Scientist: A tryptophan on one of the target's strands offers a binder both a broad ring and its backbone, with a glutamate nearby. The target is an N-acetyltransferase from Clostridiaceae, or possibly one domain of it.

Target sequence: MIITVSEKNIQEAAKIHSISWKDSHIDFCSKDFIEKHNTENQIMYIRNEIKLGKIMYILIENYPVGIVSVHDNVIENLYVLPNEQGNGYGTKLLLFAISKCKNEPILWILNNNKRAYKLYSKYGFKKTGNINILSESISEIEMKKSQS

Starting minibinder, 89 residues: MSESEEEAAKRLRKLLKKVKKLHKKRDKATEEDIEEVFDEFAELYKRLKKVKEVRKELYEVFRLIAEIRAEFYGKDIRDVMREMRKRLK

Folding the sequences together gives this model.
Amino acid sequence: MIITVSEKNIQEAAKIHSISWKDSHIDFCSKDFIEKHNTENQIMYIRNEIKLGKIMYILIENYPVGIVSVHDNVIENLYVLPNEQGNGYGTKLLLFAISKCKNEPILWILNNNKRAYKLYSKYGFKKTGNINILSESISEIEMKKSQS
Amino acid sequence: MSESEEEAAKRLRKLLKKVKKLHKKRDKATEEDIEEVFDEFAELYKRLKKVKEVRKELYEVFRLIAEIRAEFYGKDIRDVMREMRKRLK
């Protein structure tokens, strides 16, 4: 079941964000910066994102396993708990997020994330040529799914 | 590296020390402090972006400023880095 994140479930969403975010950012952020991404700080982050017009969703199987957010046609914060990856939850969240985009979906992937690239390519995303350099070795790559 | 690039590199190393101090005490940083260091970095970046000898320092200053800004403005670090790259162009 995928439902909207609100004050009723924000603590569960923040926990998933905190855990999954640290795993994906350890290669280009300072350790002390990463250590500050605890559940309480991520509650505040999520509230600010909602104020800015983003809608976050949470996937609940036997328990909360993943999140994704959408802002217009931009898909962000697609995270599945590390120990729940490989169960098709990323696909489920991606397809749901695509259905919520009002225009051609756009997302950014880390250049070292071959699994995400394979997943997004499978569902029609293609590189746009836009790149965001995060460090000497880590960049984000923009991908877009054409309307079909 | 030219004499002008050597002077800019010296300024970058001083800025790195300043930004490390600001980063360590970022809970107490003001918006003025944060924007001042970014403005100085942007100026030096234009002069040094193709200088191989200081590439690691440029990335380190960029990362530290981005982390300070992400915490101060309550934004995702990747969004902050994208915004900074646009301003550095």
């Amino acid at each position: 079941m995928i439902i909207t994140v609100s004050e009723k479930n924000i603590q569960e969403a923040a926990k998933i964000h905190s855990i999954s975010w640290k795993d994906s950012h350890i290669d280009f952020c300072s350790k002390d910066f990463i250590e500050k991404h605890n559940t309480e700080n991520q509650i505040m982050y999520i509230r600010n994102e909602i104020k800015l017009g983003k809608i976050m969703y949470i996937l609940i199987e036997n328990y909360p396993v993943g999140i994704v957010s959408v802002h217009d046609n931009v898909i962000e914060n697609l995270y599945v708990l590390p120990n729940e990856q490989g169960n098709g939850y990323g696909t489920k969240l991606l397809l749901f997020a695509i259905s919520k985009c009002k225009n051609e979906p756009i997302l950014w992937i880390l250049n070292n994330n071959k699994r995400a690239y394979k997943l997004y390519s499978k569902y029609g995303f293609k590189k746009t040529g836009n790149i965001n350099i995060l460090s000497e070795s880590i960049s984000e790559i923009e991908m877009k799914k054409s309307q079909s | 590296m030219s004499e002008s690039e050597e002077e800019a590199a010296k300024r970058l190393r001083k800025l790195l020390k300043k930004v490390k101090k600001l980063h360590k005490k970022r809970d107490k940083a003001t918006e003025e402090d944060i924007e001042e260091v970014f403005d100085e970095f942007a100026e030096l970046y234009k002069r040094l972006k193709k200088v191989k000898e200081v590439r690691k320092e440029l990335y380190e200053v960029f990362r530290l400023i981005a982390e300070i800004r992400a915490e101060f403005y309550g934004k995702d670090i990747r969004d902050v880095m994208r915004e900074m790259r646009k301003r550095l162009k």

How do we tell what a swap in the binder does?

Colleague: Its effect on binding is computed, like every structure here, and nothing is measured. Each variant is built on the reference, the best design so far, and compared with it.

Scientist: Take E67K+R82E. Binder Glu67 hydrogen-bonds to target Ser30 and lies against Phe33. Binder Arg82 rests on target Trp108 and Asn132 and forms a salt bridge with Glu140.

Colleague: Predicted affinity decreases sharply, and no reliable binding pose emerges. Lysine cannot accept hydrogen bonds as Glu67 does, and Glu82 would face the target's negative Glu140. Either charge reversal could be responsible.

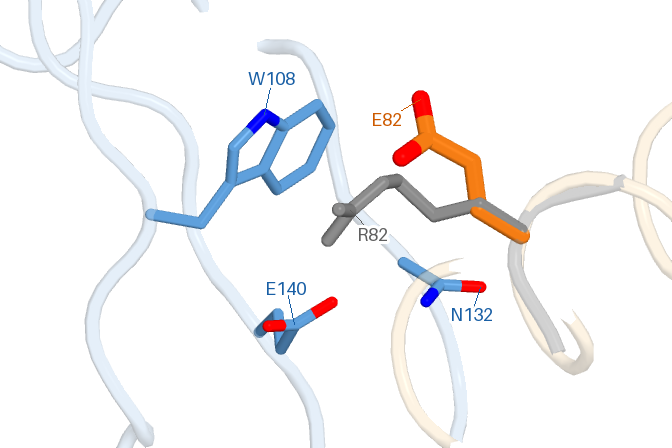
R82E overlaid on the earlier pose near Trp108, Asn132 and Glu140, with the old side chain gray, the new one orange and target residues blue. Only one of the repeated predictions is pictured each time, with dashes for its possible hydrogen bonds; only those that persist from model to model count as bonds in the text.

Scientist: What about D79E? The binder's Asp79 pairs with target Lys54 but also sits near the acidic Glu49 and Glu76.

Colleague: That brings a predicted gain and becomes the reference. Glu79 has the same partners, so the contacts don't explain it well. Perhaps the longer side chain positions its charge more comfortably among them.

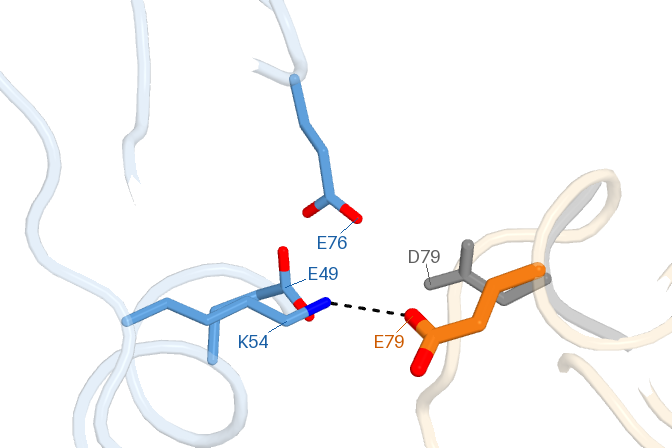
D79E beside target Glu49, Lys54 and Glu76.

Scientist: And A70Q, where a small alanine on the binder's third helix lies against target Phe33?

Colleague: It is predicted to be harmful. Gln70 still touches Phe33, but the binder's neighboring Glu71 no longer does. A longer, polar side chain may crowd that ring.

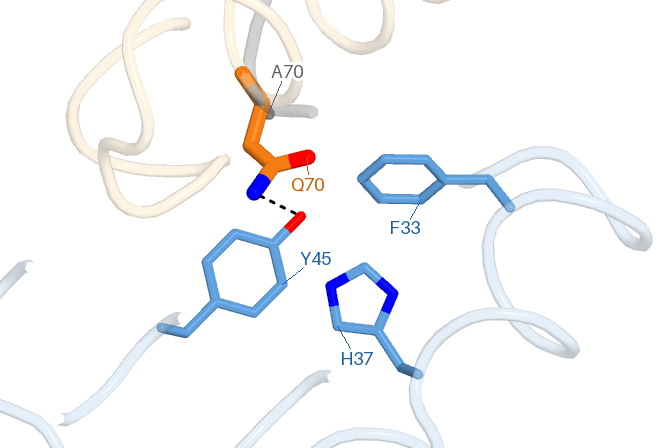
A70Q with target Phe33, His37 and Tyr45.

Scientist: In Y59F+K75Q, binder Tyr59 covers target Ile133, Ser135 and Glu136, while Lys75, in a binder loop, only grazes target Tyr45.

Colleague: The pair is predicted to be harmless, with no clear gain, so the reference stands. Phe59 covers the same stretch and Gln75 stays peripheral, which suggests that the tyrosine's hydroxyl and the lysine's charge add little.

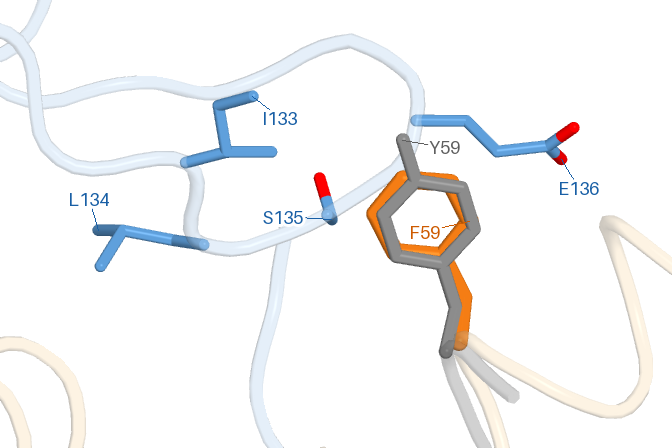
Y59F next to target Ile133, Leu134, Ser135 and Glu136.

Scientist: How does Y59L+R63M fare? Tyr59 has those same contacts, and binder Arg63 hydrogen-bonds to target Ser30.

Colleague: Predicted affinity increases, and both swaps carry forward. Leu59 keeps only Glu136, while Met63 gives up Ser30 to lie against target Phe28. Binder Arg85 also gains a hydrogen bond to target Asn132. A flexible, nonpolar methionine plausibly suits an aromatic neighbor, though neither swap can be credited alone.

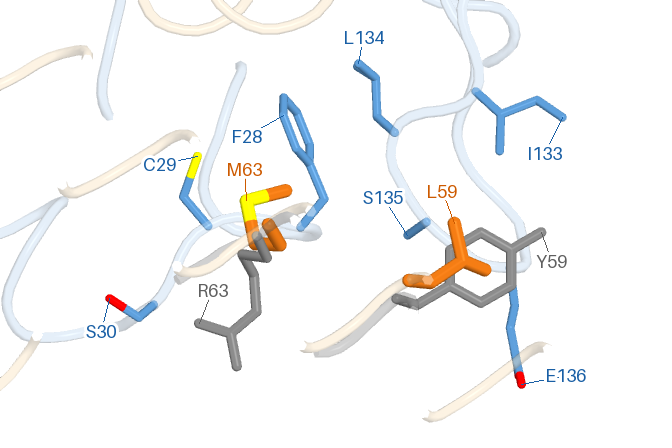
Y59L+R63M with target Phe28 to Ser30 and Ile133 to Glu136.

Scientist: Consider L59K+E79R. Binder Leu59 touches target Glu136, and Glu79 pairs with target Lys54, close to Glu49 and Glu76.

Colleague: The predicted loss is large. Arg79 forms a salt bridge with Glu49 but gives up Lys54, Lys59 finds no steady partner, and binder Met63 leaves Phe28. Positive charges look attractive near these acids, yet the new pairing apparently can't offset what goes missing.

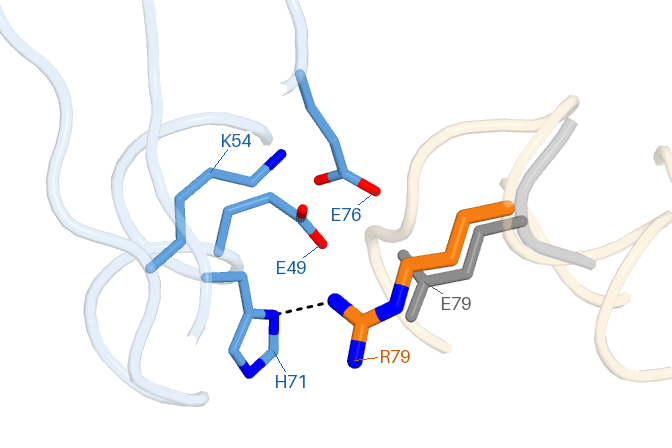
E79R among target Glu49, Lys54, His71 and Glu76.

Scientist: E71A+R82I changes the binder's salt-bridge partners for target Lys36 and Glu140, respectively. Arg82 also lies on Trp108 and Asn132.

Colleague: That is predicted to be very damaging. Ala71 makes no lasting contact, and Ile82 touches target Asn132 and Leu134 instead of Trp108 and Glu140. Losing both salt bridges is a likely cause, but their shares are unclear.

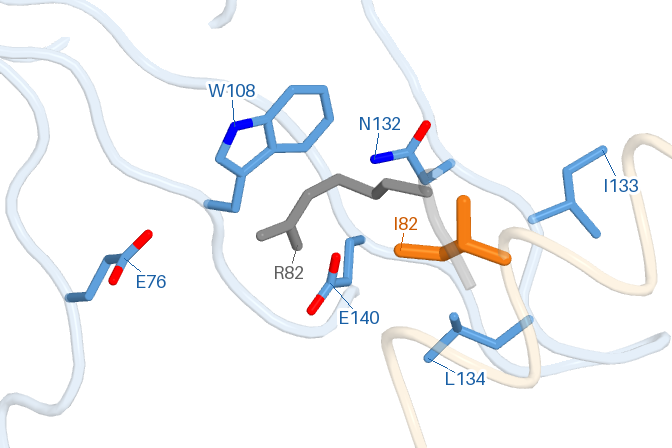
R82I with target Trp108, Asn132, Leu134 and Glu140.

Scientist: Then R82Y alone, putting a ring where the arginine meets Trp108, Asn132 and Glu140?

Colleague: Predicted affinity decreases steeply. Tyr82 retains only the target's Asn132. Arginine can lay its flat, positive end against a tryptophan while pairing with a glutamate, and that double role is probably what tyrosine misses.

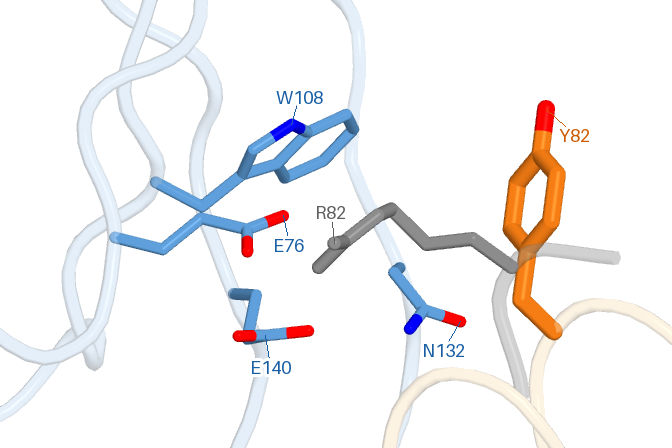
R82Y near target Glu76, Trp108, Asn132 and Glu140.

Scientist: What of R26M+A70T? Arg26, on the binder's first helix, pairs with target Asp32 near the like-charged Lys36. Ala70 meets target Phe33.

Colleague: Together they give a large predicted loss. Met26 has no steady hold on the target, while Thr70 stays on Phe33 and binder Glu71 now touches it too. The missing salt bridge may matter, as may threonine's branching, which helices accommodate poorly.

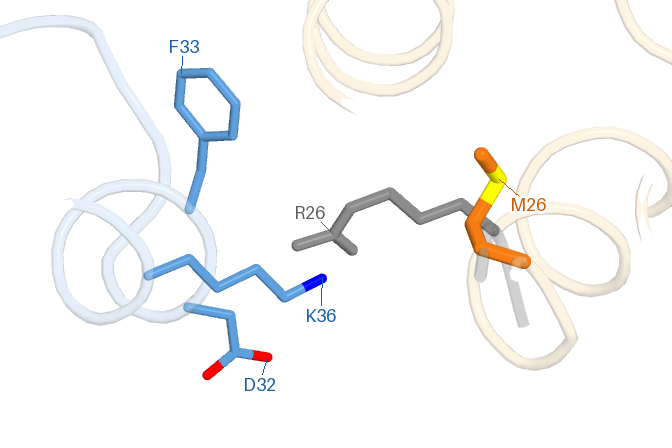
R26M beside target Asp32, Phe33 and Lys36.

Scientist: In M63E+M81P, binder Met63 rests on target Phe28, and Met81, in the fourth helix, on target Leu134.

Colleague: The combination is predicted to be severely harmful, leaving no trustworthy pose. Glutamate would bring charge to a nonpolar contact, and proline lacks the backbone hydrogen a helix needs. Either might upset the fit.

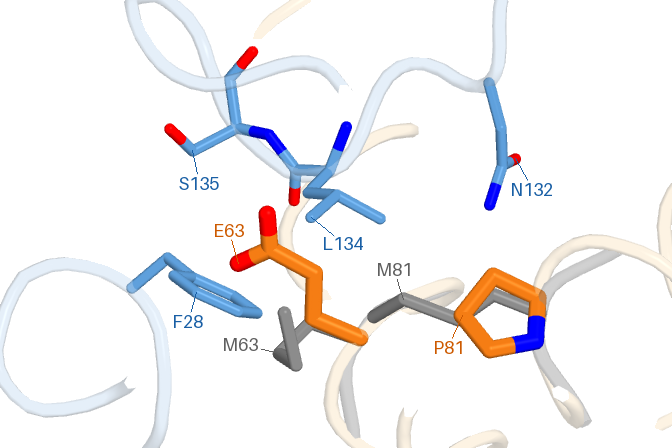
M63E+M81P overlaid on the earlier pose, with target Phe28, Asn132, Leu134 and Ser135.

Scientist: And R78Y+R85P? Binder Arg78 lies against target His25 and Leu110, hydrogen-bonds to the backbone of Trp108 and pairs with Glu140. Binder Arg85 hydrogen-bonds to target Asn132 and the backbone of Ile133, which it also rests on.

Colleague: Predicted affinity decreases greatly, and the binder's placement becomes uncertain. Tyrosine cannot supply the salt bridge, while proline cannot donate those hydrogen bonds and may distort the helix. The two effects can't be separated here.

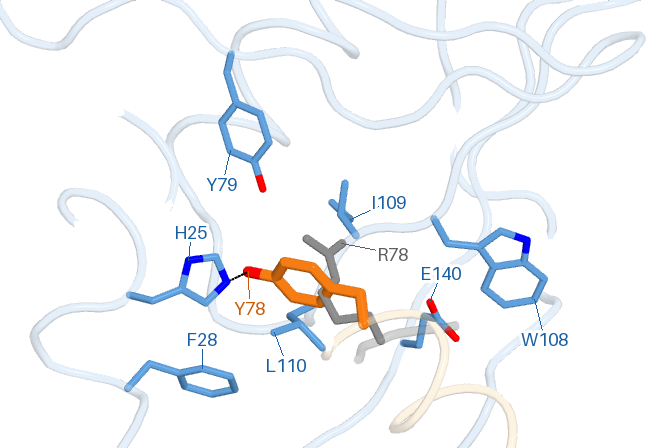
R78Y with target His25, Phe28, Trp108, Leu110 and Glu140.

Scientist: Suppose only Arg78 changes, as R78N, at that spot among target His25, Trp108, Leu110 and Glu140.

Colleague: That alone produces a large predicted loss, with no dependable pose. Asparagine can hydrogen-bond, but it is neutral and probably too short to reach the arginine's partners.

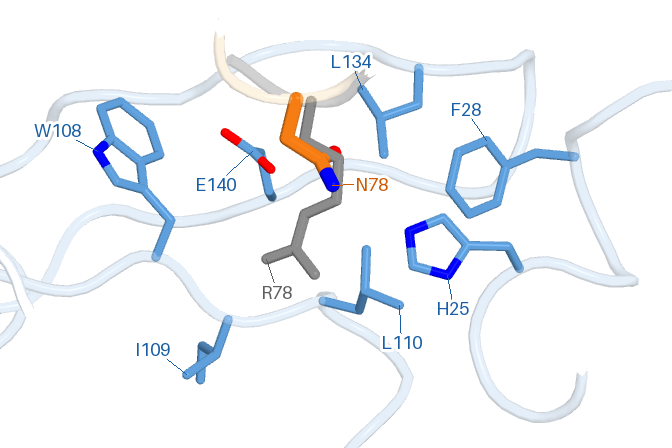
R78N overlaid on the earlier pose, with target His25, Trp108, Leu110 and Glu140.

Scientist: How about H23Y+M81F? Binder His23 only brushes target Ser30 and Asp32, and Met81 touches target Leu134.

Colleague: It is predicted to be damaging. Tyr23 remains marginal, and Phe81 adds target Phe28 to Leu134. However, binder Arg82 stops resting on Asn132, and Arg85 on Ile133. The rigid ring may nudge that helix, though the swap at 23 could also contribute.

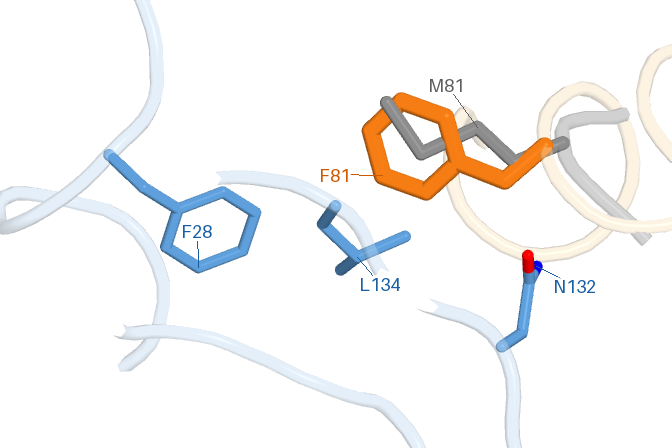
M81F near target Phe28, Asn132 and Leu134.

Scientist: R78K+R85Q replaces the binder arginine that engages target Trp108 and Glu140, and the one bonded to Asn132 and Ile133. What follows?

Colleague: Predicted affinity decreases. Gln85 preserves the hydrogen bonds. Lys78 bonds to target His25 and still touches Glu140, but lacks both the salt bridge and the bond to Trp108's backbone. That hints that arginine's forked, multi-donor end matters beyond its charge, although both positions changed.

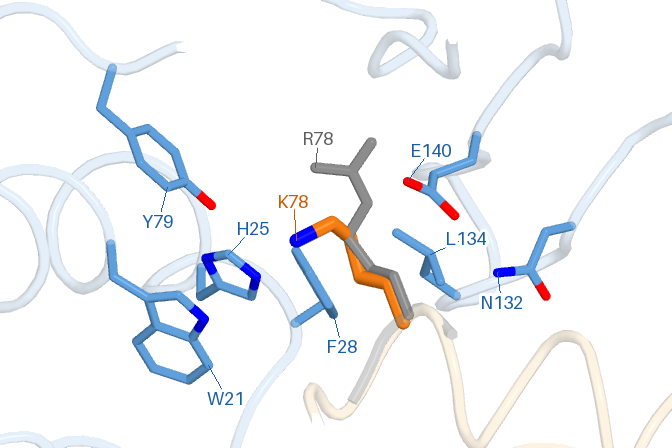
R78K with target His25, Phe28, Asn132, Leu134 and Glu140.

Scientist: And R78E, in place of the arginine's links to target Glu140 and the Trp108 backbone?

Colleague: A heavy predicted loss, without a credible pose. Glutamate would likely repel Glu140 and has no hydrogen to offer a backbone carbonyl.

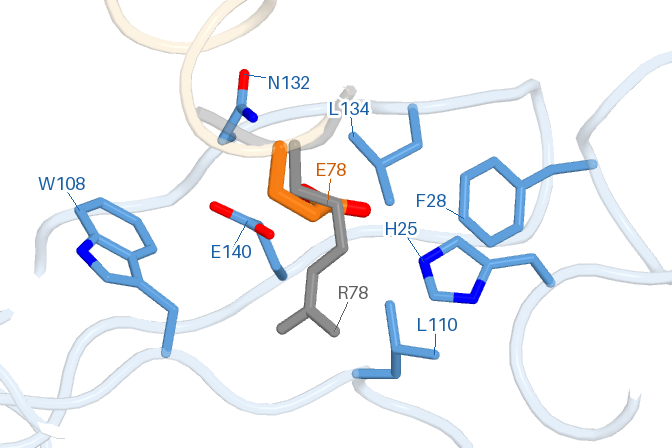
R78E overlaid on the earlier pose, with target His25, Trp108, Leu110 and Glu140.

Scientist: With F62D+I77V, binder Phe62 hardly reaches target Ile133, while Ile77, near the start of the fourth helix, sits against target Cys29 and Phe33.

Colleague: This is predicted to be advantageous and becomes the reference. Asp62 stays at the margin, and Val77 contacts target Trp21 and Phe33. Binder Asp76 gains a hydrogen bond to Trp21, and Met63 reaches target Leu134. The smaller valine may let the surfaces settle together, but a contribution from Asp62 can't be excluded.

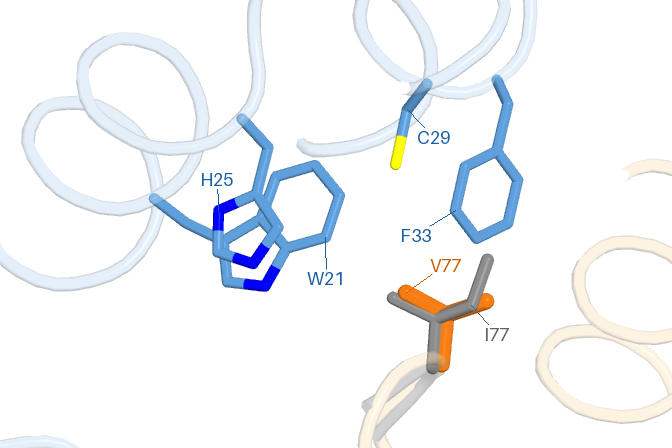
I77V among target Trp21, His25, Cys29 and Phe33.

Scientist: What does E67S do? The binder's Glu67 hydrogen-bonds to both the side chain and backbone of target Ser30, and lies against Phe33.

Colleague: It is predicted to be highly damaging, and no pose is well supported. Serine is polar, but presumably too short to reproduce those contacts. As a lone swap, it points to Glu67 as an anchor.

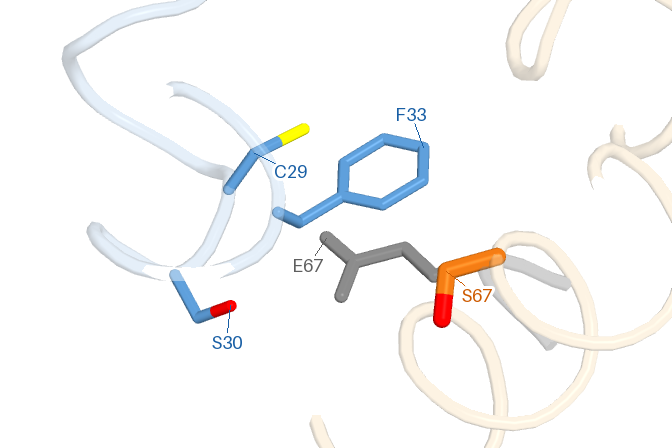
E67S with target Cys29, Ser30 and Phe33.

Scientist: In E67V+D76E, that same contact with Ser30 and Phe33 changes along with Asp76, a binder loop residue that bonds to target Trp21 and touches Tyr45.

Colleague: Predicted affinity decreases drastically, and the docking is again uncertain. Valine's side chain cannot hydrogen-bond to Ser30, which may be explanation enough, so we learn little about Glu76 in the binder.

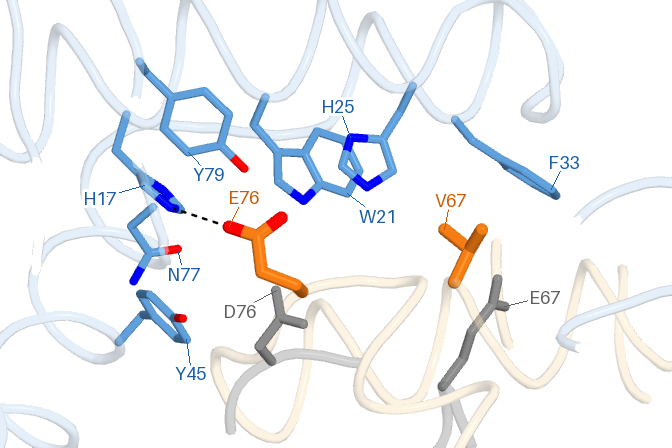
E67V+D76E with target Trp21, His25, Phe33 and Tyr45.

Scientist: And R78T+R85Y? Binder Arg78 now touches target Leu134 as well as His25, Trp108, Leu110 and Glu140. Arg85 still bonds to Asn132 and Ile133.

Colleague: The predicted loss is large. Thr78 rests on target Phe28 and Leu134, and Tyr85 on Ile133 and Ser135, but the arginines' hydrogen bonds and salt bridge are gone. Binder Glu79 also loses target Lys54. Simple packing seems a poor substitute for those polar links.

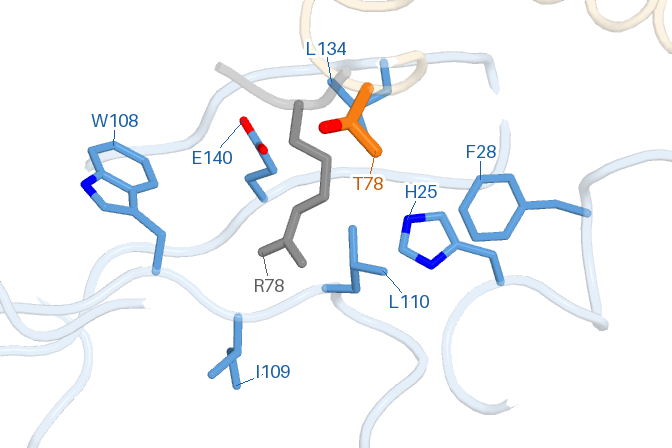
R78T with target His25, Phe28, Trp108, Leu134 and Glu140.

Scientist: Which design comes out best overall?

Colleague: The one carrying Y59L+F62D+R63M+I77V+D79E. It shows a large predicted gain over the start, and its modelled interface is confident.

Final sequence: MSESEEEAAKRLRKLLKKVKKLHKKRDKATEEDIEEVFDEFAELYKRLKKVKEVRKELLEVDMLIAEIRAEFYGKDVREVMREMRKRLK

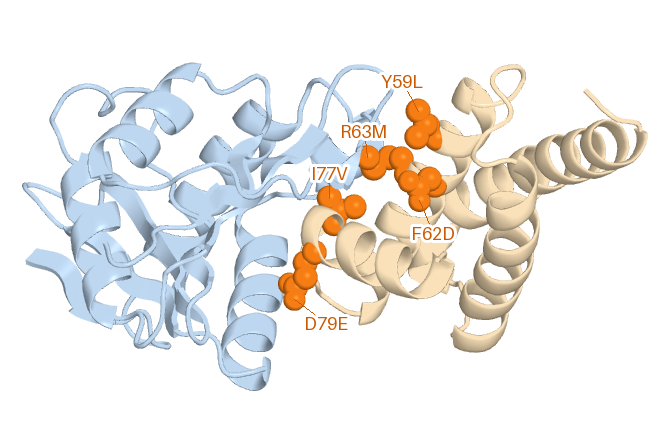
The whole final complex, with the target pale blue, the binder pale orange and the side chains that differ from the start as orange spheres.

Scientist: So what does this target want from a binder?

Colleague: The predictions favor arginines at binder positions 78 and 82, both pairing with target Glu140, the first bonding to Trp108's backbone and the second resting on that residue. They also favor glutamate at 67, with the reach to hydrogen-bond to target Ser30. Single swaps support each of these.

Around them, glutamate is preferred to aspartate at 79, facing target Lys54, and a small alanine suits 70, against target Phe33. The best design also has nonpolar side chains of moderate size: Leu59 by target Ser135 and Glu136, Met63 on Phe28 and Leu134, Val77 on Trp21 and Phe33, and Met81 on Leu134. Evidence for these comes from paired swaps, as it does for keeping binder Arg26, Glu71 and Arg85, which engage target Asp32, Lys36 and Asn132, respectively.

The predictions argue against shortening, neutralizing or reversing the charged anchors, against extra bulk at 70 and, less directly, against proline in the fourth helix. A new contact is not expected to help much if it costs those polar links.